A tryptophan on a β-strand lies at the heart of the site considered here on ribosomal silencing factor RsfS from Eubacteriales. Around it are hydrophobic strand residues, a pair of helical tyrosines and several acidic side chains. The binder was a nanobody (VHH), and both chains are numbered sequentially, not by an antibody scheme. All structures and binding effects described here were computed, and none was measured.

Target sequence: MSKISVLEIAAKALNDKKATDLYAVKISDLTIIADYFLLATATSTTHVRALVNAVEEALEKVGIQPHHVEGKATGWILLDYGDTVIHVFTKEAREYYQLERLWNDGEKIDLAKILETAQEAE

Starting nanobody: QVQLVESGGGLVQAGGSLRLSCAASGSTFSDAIMGWYRQAPGKQRELVATIISSVVIHYADSVKGRFTISRDNAKNTVYLQMNSLKPEDTAVYYCRHELFLDGEPYDYWGQGTQVTVSS

Predicted structure:
């Protein structure tokens, strides 16, 4: 499975389950392991878990398992798929951490284009 | 309340190494984002490194390849290994703790430790 396919499948699953503020960036930093970060916002902690379950289920259908899944305090779950790391936040946690600032110089991925293509391929 | 105590600073010649430590108390340490910042005289405080998890780490461009951040959750301690030090690395280095828990921010800074790199 190509690296972008994990990102595409995850983004589609998050979008289908009504995540907001989807944000993806390609990392070109040799000092970190992941190639892509994908961030999504949920309305509640219950919605965070539903989004995480949707991503895990979608990737499992194509034979991909996470390296690990980590709950970070209230309203944030991190899914580590190796080359792609997915962050699901409640809005309040997203606003507090503002993680996308750390990789401002990464290549922003056009998710609208990816989601259009993924829908057509279904 | 979280208290952060930095140590390991000092005077070193260019090309040398130092290891900074930051011990945290009163925290759910493993859940927190830990980071190192620095401030040189007359400059704004700048991010040096942040550790979110063992696989999600960020470094400022000026230190990539020379500095390594790590954490030991059993000891509630975050480290900054600084190699190939340059005079430009001279600054007070601060540890930062960031945690959002049950709707409340827990954002703390240490007192800082001086690093001086002579040419």
């Amino acid at each position: 499975m190509s690296k972008i396919s994990v990102l595409e499948i995850a983004a589609k699953a998050l979008n289908d389950k009504k995540a907001t503020d989807l944000y993806a960036v390609k990392i070109s930093d040799l000092t970190i392991i992941a190639d892509y970060f994908l961030l999504a916002t949920a309305t509640s902690t219950t919605h965070v878990r539903a989004l995480v379950n949707a991503v895990e289920e979608a990737l499992e259908k194509v034979g991909i398992q996470p390296h690990h899944v980590e709950g970070k305090a209230t309203g944030w779950i991190l899914l580590d798929y190796g080359d792609t790391v997915i962050h699901v936040f409640t809005k309040e946690a997203r606003e507090y951490y503002q993680l996308e600032r750390l990789w401002n110089d990464g290549e922003k991925i056009d998710l609208a284009k990816i989601l259009e293509t993924a829908q057509e391929a279904e | 309340q979280v208290q952060l105590v930095e140590s390991g600073g000092g005077l070193v010649q260019a090309g040398g190494s130092l290891r900074l430590s930051c011990a945290a108390s009163g925290s759910t340490f493993s859940d927190a984002i830990m980071g190192w910042y620095r401030q040189a005289p007359g400059k704004q405080r700048e991010l040096v490194a942040t550790i979110i998890s063992s696989v999600v780490i960020h470094y400022a461009d000026s230190v990539k390849g020379r500095f390594t951040i790590s954490r030991d959750n059993a000891k509630n301690t975050v480290y900054l290994q600084m190699n190939s030090l340059k005079p430009e690395d001279t600054a007070v280095y601060y540890c930062r703790h960031e945690l959002f828990l049950d709707g409340e921010p827990y954002d703390y800074w240490g007192q800082g430790t001086q690093v001086t790199v002579s040419s």

In the starting model, Ile52, Val55, Val56 and His58 of the binder's CDR2 covered a largely hydrophobic surface that included target Phe37, Trp76, Leu102 and Trp103. From CDR1, Ile33 rested against target Trp76 and Tyr97, while Phe100 of CDR3 lay along target Glu92, Ala93, Tyr96 and Tyr97. Each step mutated the parent sequence, meaning the best design up to that point.

## Step 1: D31E/I33T/S53L/D107S

Compared with the parent sequence, the binder carrying D31E/I33T/S53L/D107S showed a large loss of predicted affinity. Binder Asp31 had touched target Ala73, and Ile33 had covered two aromatic rings, whereas Ser53 and Asp107 only grazed the target. A smaller, polar threonine may have suited those rings poorly, but the variant could not be placed reliably, so the cause remained open.

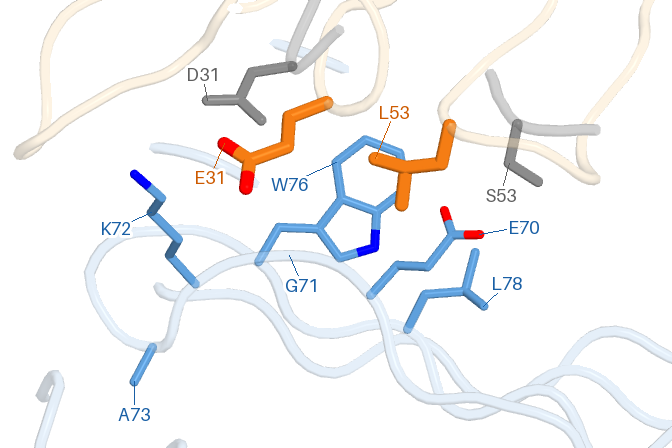
S53L and D31E are shown near target Glu70, Ala73 and Leu78, with old side chains in gray, new ones in orange and target residues in blue. Only one of the repeated predictions is pictured each time, with dashes for its possible hydrogen bonds; some don't hold up in repeat predictions, and the text doesn't count them.

## Step 2: I33L/S53G/H58Y/F100P

Predicted binding after I33L/S53G/H58Y/F100P was much weaker, and no dependable complex emerged. Besides packing along the helix, binder Phe100 had made a backbone hydrogen bond to target Tyr97. Proline lacks both the aromatic ring and a backbone NH, making it a plausible suspect among the four mutations.

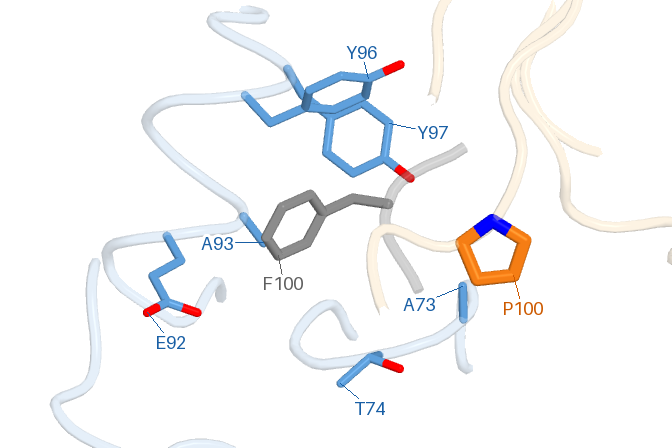
F100P is shown near target Glu92, Ala93, Tyr96 and Tyr97, with the variant laid onto the parent's pose.

## Step 3: H58M/L99V

H58M/L99V was worth a look because it severely impaired modelled binding. Binder His58 had lain against target Leu102 and Trp103, hydrogen bonding to the Leu102 backbone, and binder Leu99 had made a backbone hydrogen bond to target Tyr96. Methionine might have forfeited the first bond, or β-branched valine disturbed the second, but there was no trustworthy structure to decide.

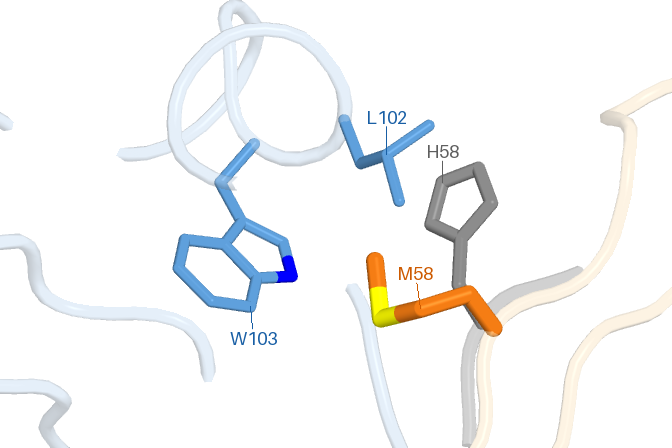
H58M is shown beside target Leu102 and Trp103.

## Step 4: D31L/T50S/H58L/D107M

When D31L/T50S/H58L/D107M was assessed, the binder fell far short of the parent sequence in the prediction. Its placement was uncertain. Leucine at binder position 58 could not have supplied histidine's hydrogen bond, but two peripheral aspartates also became hydrophobic, and Thr50, just within reach of target Leu102, lost a methyl group.

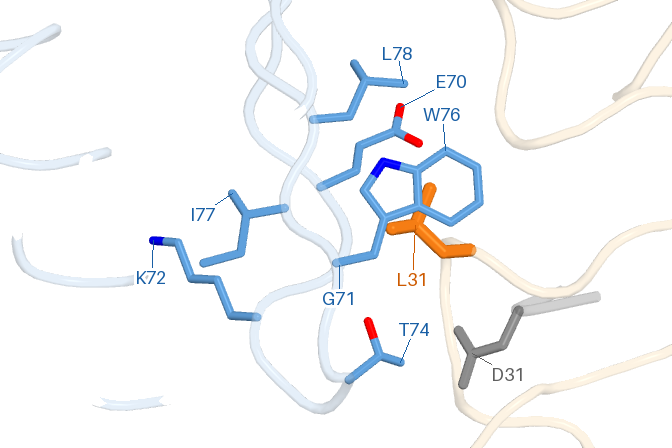
D31L is shown near target Lys72, Thr74 and Trp76.

## Step 5: V56L/L99S

Owing to V56L/L99S, the predicted interaction was badly undermined. Binder Leu56 kept valine's contacts with target Phe37, Val85 and His87, but exchanged Trp103 for Leu78. Binder His58 also left target Trp103, and Ser99 lacked the backbone hydrogen bond to target Tyr96. These shifts suggested that both CDR2 and CDR3 sat less well.

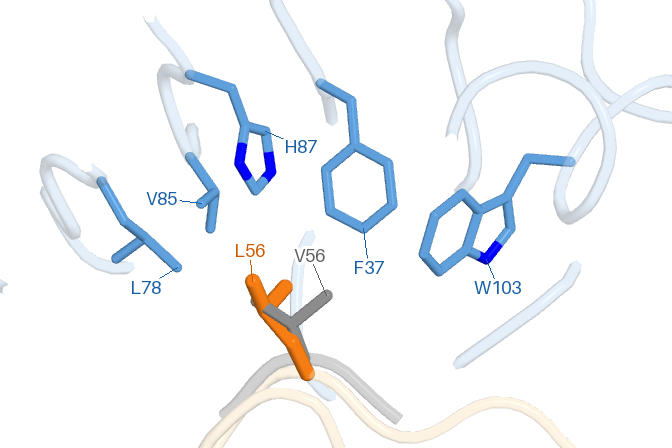
V56L is shown among target Phe37, Leu78, Val85, His87 and Trp103.

## Step 6: I33L/I52F/H58Y/F100V

Relative to the parent sequence, the binder carrying I33L/I52F/H58Y/F100V lost predicted affinity. Binder Leu33 kept the same aromatic partners, but Phe52 gave up target Lys72, Leu99 and Trp103 while reaching Leu78. Binder Tyr58 lacked histidine's hydrogen bond, and the shorter Val100 no longer reached target Glu92. Several small losses may have added up.

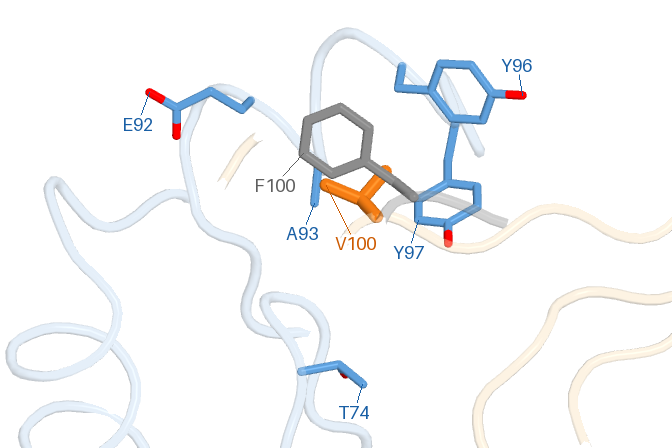
F100V is shown against target Glu92, Ala93, Tyr96 and Tyr97.

## Step 7: I52L/I57V

Computed binding after I52L/I57V was about the same. Binder Leu52 retained isoleucine's partners and added target Leu102, while Val57 settled against target Ile33. New hydrogen bonds from binder Ser54 to target Glu70 may have offset contacts lost by CDR1. The parent sequence was kept.

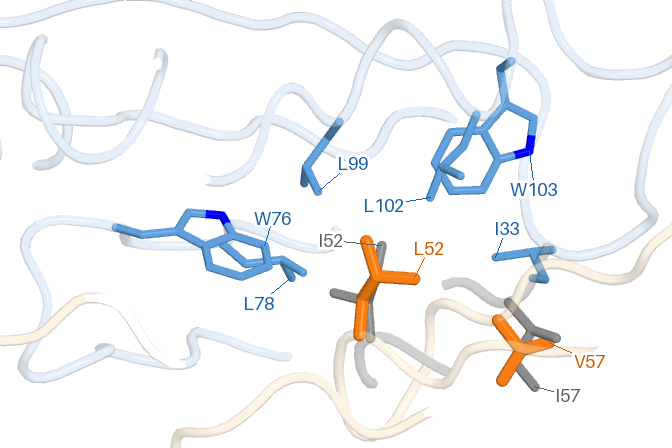
I52L and I57V are shown with target Ile33, Trp76, Leu102 and Trp103.

## Step 8: S53R/L101S

S53R/L101S merited attention because it impaired predicted binding. Where serine had hardly engaged, binder Arg53 lay against target Glu70 and Trp76 and hydrogen bonded to their backbones. However, binder Ser30 and Ile52 lost their backbone bonds to target Lys72, and Ser101 made no lasting contact. The contacts alone did not explain why the balance was unfavorable.

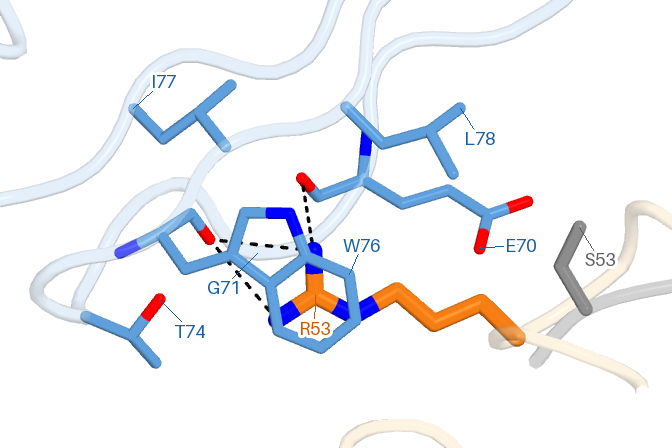
S53R is shown near target Glu70, Trp76 and Leu78.

## Step 9: V55Y/F100Q

With V55Y/F100Q, the binder was predicted to underperform the parent sequence by a wide margin. Binder Val55 had fitted among target Ile33, His68 and Asp80, but the bulkier tyrosine touched only His68. Binder Gln100 kept its backbone bond yet lost target Ala93, and a polar amide probably matched that surface poorly. The salt bridge from binder Lys64 to target Asp29 also disappeared.

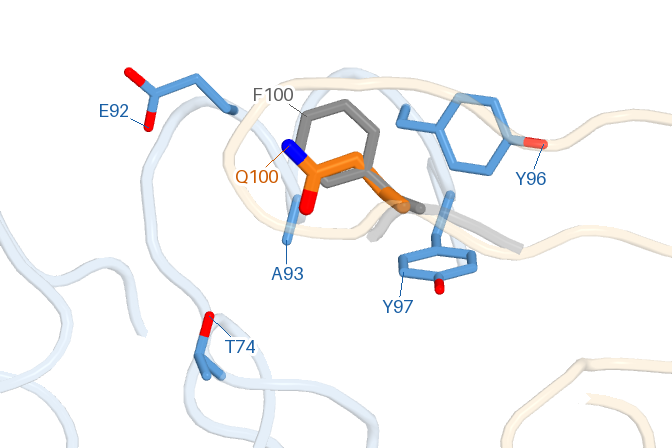
F100Q is shown beside target Glu92, Ala93, Tyr96 and Tyr97.

## Step 10: P105L/Y106W

As a result of P105L/Y106W, the modelled interaction was greatly weakened, leaving no well-defined binding mode. Binder Pro105 had rested on target Tyr96, which Tyr106 only brushed. Losing proline's rigidity or adding a larger ring could have reshaped CDR3.

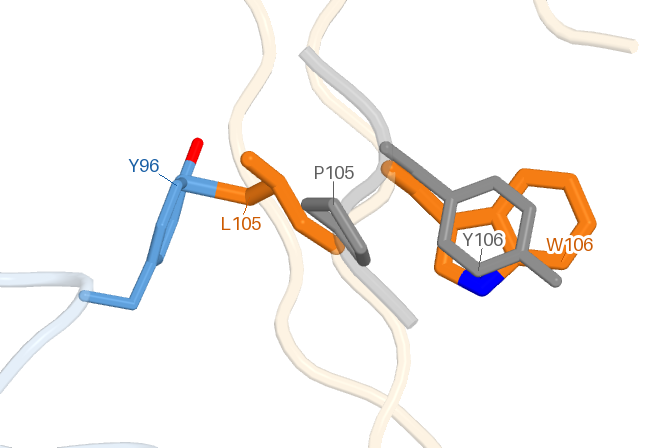
P105L and Y106W are shown next to target Tyr96.

## Step 11: I33V/L99P/D102E/P105L

In predicted binding, the I33V/L99P/D102E/P105L variant was heavily impaired. The mutations shortened binder Ile33, added one CDR3 proline, removed another and lengthened Asp102, which had hydrogen bonded to target Thr74. A distorted loop was a reasonable inference, though no credible complex was available to check it.

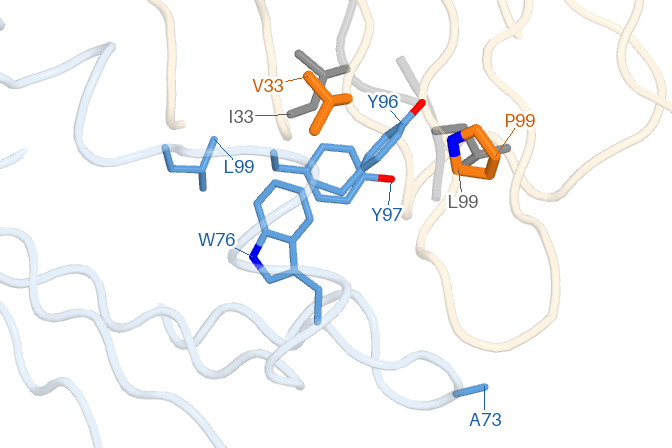
I33V and L99P are shown near target Trp76, Tyr96 and Tyr97.

## Step 12: S53Y/H58Y

Compared with the parent sequence, the binder carrying S53Y/H58Y showed a gain in predicted affinity. Binder Tyr53 spread over target Glu70, Gly71 and Leu78 and hydrogen bonded to the Gly71 backbone, occupying surface that serine had scarcely used. Nearby, binder Val55 gained target Leu78, and Ile57 gained target Phe37 and Leu99, although the backbone bonds to target Lys72 were lost.

Binder Tyr58 kept only the packing against target Leu102, so Tyr53 seemed the likelier contributor, but neither was tested alone. This variant became the parent sequence.

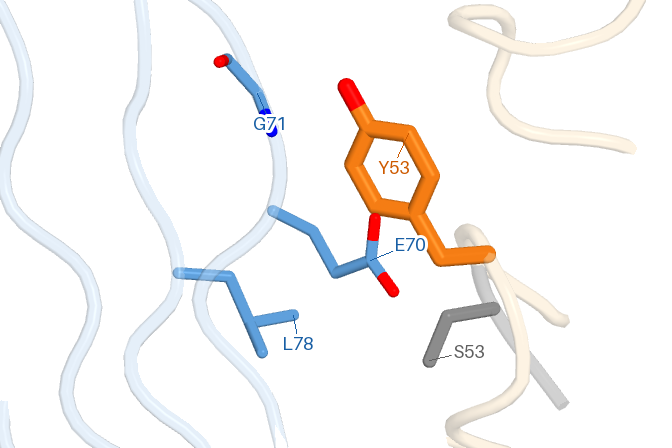
S53Y is shown against target Glu70, Gly71 and Leu78.

## Step 13: I33A/L99V

Binding after I33A/L99V was expected to be far weaker, and the nanobody found no convincing position. In the new parent, binder Leu99 merely skimmed the target, while Ile33 still bridged target Trp76 and Tyr97. Alanine may have been too short for that role, although L99V had also featured in the loss at step 3.

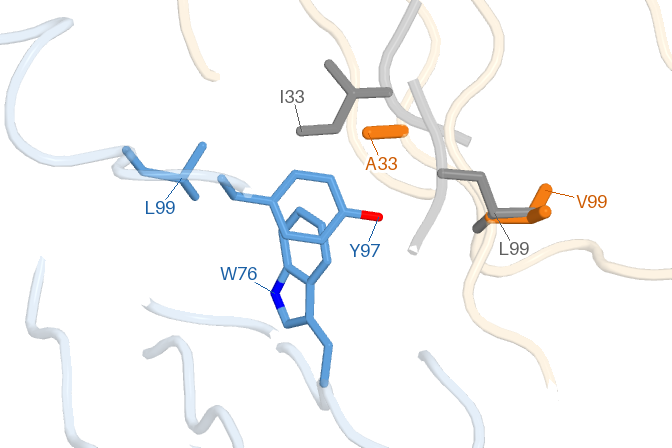
I33A and L99V are shown with target Trp76, Tyr97 and Leu99.

## Step 14: S54H/E98K/L99R/L101Y

S54H/E98K/L99R/L101Y was worth a look because it improved modelled binding. All four binder positions had made little or no contact. Now His54 lay against target His68 and hydrogen bonded to Asp80, Lys98 leaned on target Tyr96, and Tyr101 reached target Thr74, while Arg99 stayed marginal. Binder Tyr106 also gained a backbone hydrogen bond to target Tyr96.

Larger side chains appeared to extend the interface, and the added positive charge may have suited the acidic site, but no single mutation could be credited. All four were carried into the parent sequence.

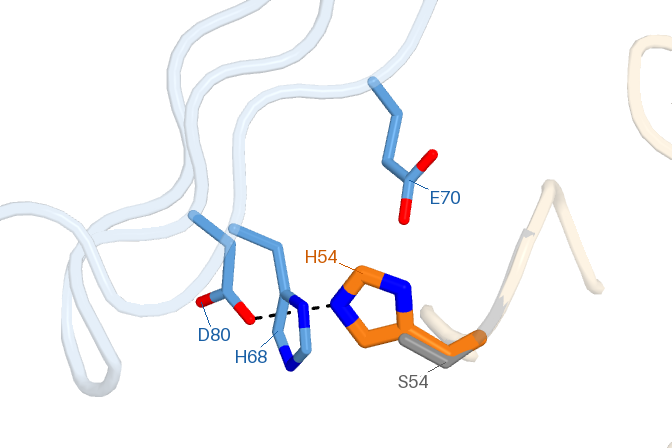
S54H is shown near target His68, Glu70 and Asp80.

## Step 15: Y53F/D107S

On assessment of Y53F/D107S, the binder underperformed the parent sequence in predicted binding. Binder Phe53 still covered target Glu70 and Leu78 and added Gly71, while Ser107, like aspartate, only grazed target Tyr96. The contacts did not reveal whether the missing hydroxyl or the missing charge mattered.

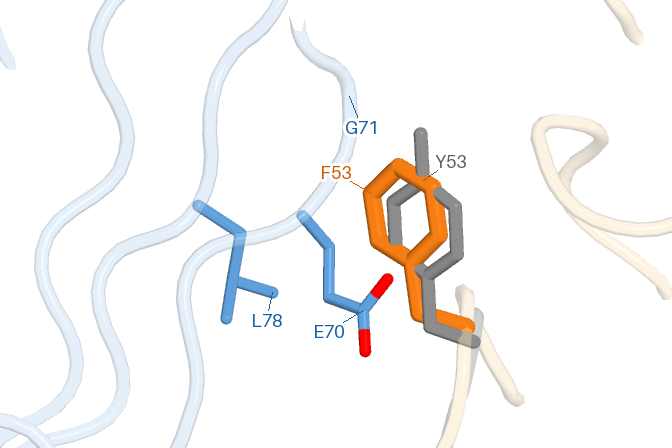
Y53F is shown beside target Glu70, Gly71 and Leu78.

## Step 16: I52L/Y59D/K98R/Y106Q

Through I52L/Y59D/K98R/Y106Q, the computed interaction was sharply undermined. Binder Tyr59 had covered target Thr31 and Ile32, whereas Asp59 offered only a hydrogen bond to Thr31 and may have been unwelcome near acidic target Asp29. Binder Val55 and Ile57 both lost target Phe37. New contacts from binder Leu52 and Arg98 apparently did not compensate.

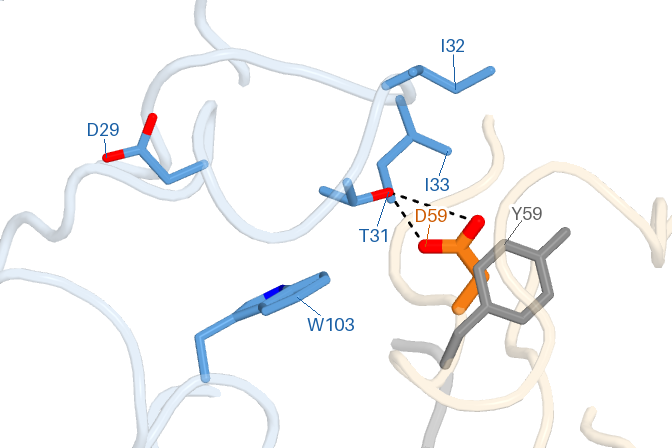
Y59D is shown near target Asp29, Thr31 and Ile32.

## Step 17: D31T/Y53F/V56T/Y106N

In terms of predicted binding, the D31T/Y53F/V56T/Y106N variant was greatly impaired. Binder Phe53 kept tyrosine's partners, and positions 31 and 56 contributed little contact before or after. However, Asn106 lacked the backbone bond to target Tyr96, and binder Tyr59 and Lys64 lost their hold on target Thr31, Ile32 and Asp29. Two separate parts of the interface seemed to have loosened.

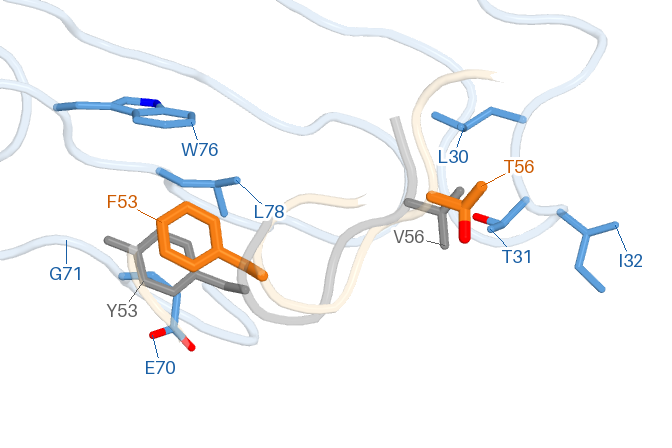
Y53F and V56T are shown with target Thr31, Ile32, Glu70 and Leu78.

## Step 18: I52L/I57V

Against the parent sequence, the binder carrying I52L/I57V showed a large loss of predicted affinity. Binder Leu52 kept target Trp76 and added Leu99. Val57 retained target Phe37 and the backbone bond to Trp103 but lost Leu99 and Leu102, while binder Val55 slipped off Phe37.

The same pair had been neutral in step 7, when binder Ile57 was hardly engaged. Once that residue had settled among hydrophobic partners, shortening it probably cost more.

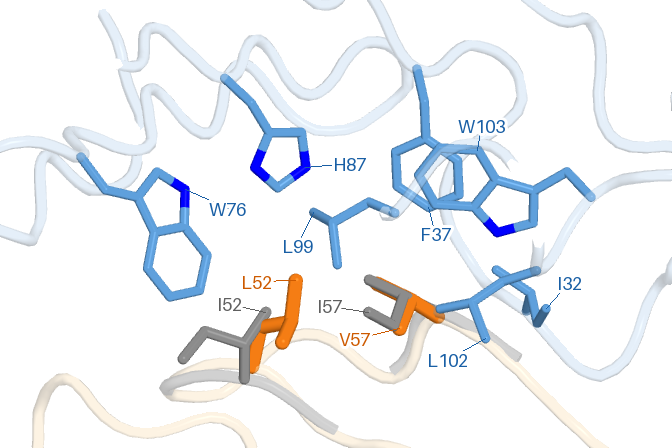
I57V and I52L are shown among target Phe37, Trp76, Leu99, Leu102 and Trp103.

## What the predictions favor

The best design carried S53Y/S54H/H58Y/E98K/L99R/L101Y, from steps 12 and 14. It had a confidently modelled interface and was predicted to bind far better than the starting nanobody.

Final sequence: QVQLVESGGGLVQAGGSLRLSCAASGSTFSDAIMGWYRQAPGKQRELVATIIYHVVIYYADSVKGRFTISRDNAKNTVYLQMNSLKPEDTAVYYCRHKRFYDGEPYDYWGQGTQVTVSS

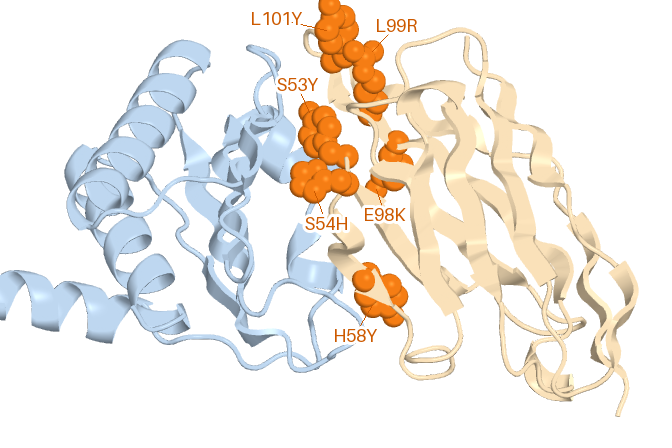
The whole final complex is shown with the target in pale blue, the binder in pale orange and the side chains that differ from the start as orange spheres.

Because mutations always came in groups, preferences at single positions remain inferences. The predictions favored a hydrophobic core, with binder Ile33 and Ile52 on target Trp76, Val55 and Ile57 on the patch around target Phe37, and the ring of Phe100 against target Tyr96 and Tyr97.

Around that core, they favored rings bearing polar groups: binder Tyr53 over target Glu70 and Leu78, His54 by target His68 and Asp80, Tyr58 on target Leu102, Tyr59 on target Thr31 and Ile32, and Tyr101 on target Thr74. Binder Lys98, Pro105 and the backbone of Tyr106 together held target Tyr96.

The changes to avoid, on this evidence, were smaller or polar side chains at binder positions 33 and 100, aspartate at 59, shortening Ile57 once it was engaged, and adding or removing prolines in CDR3.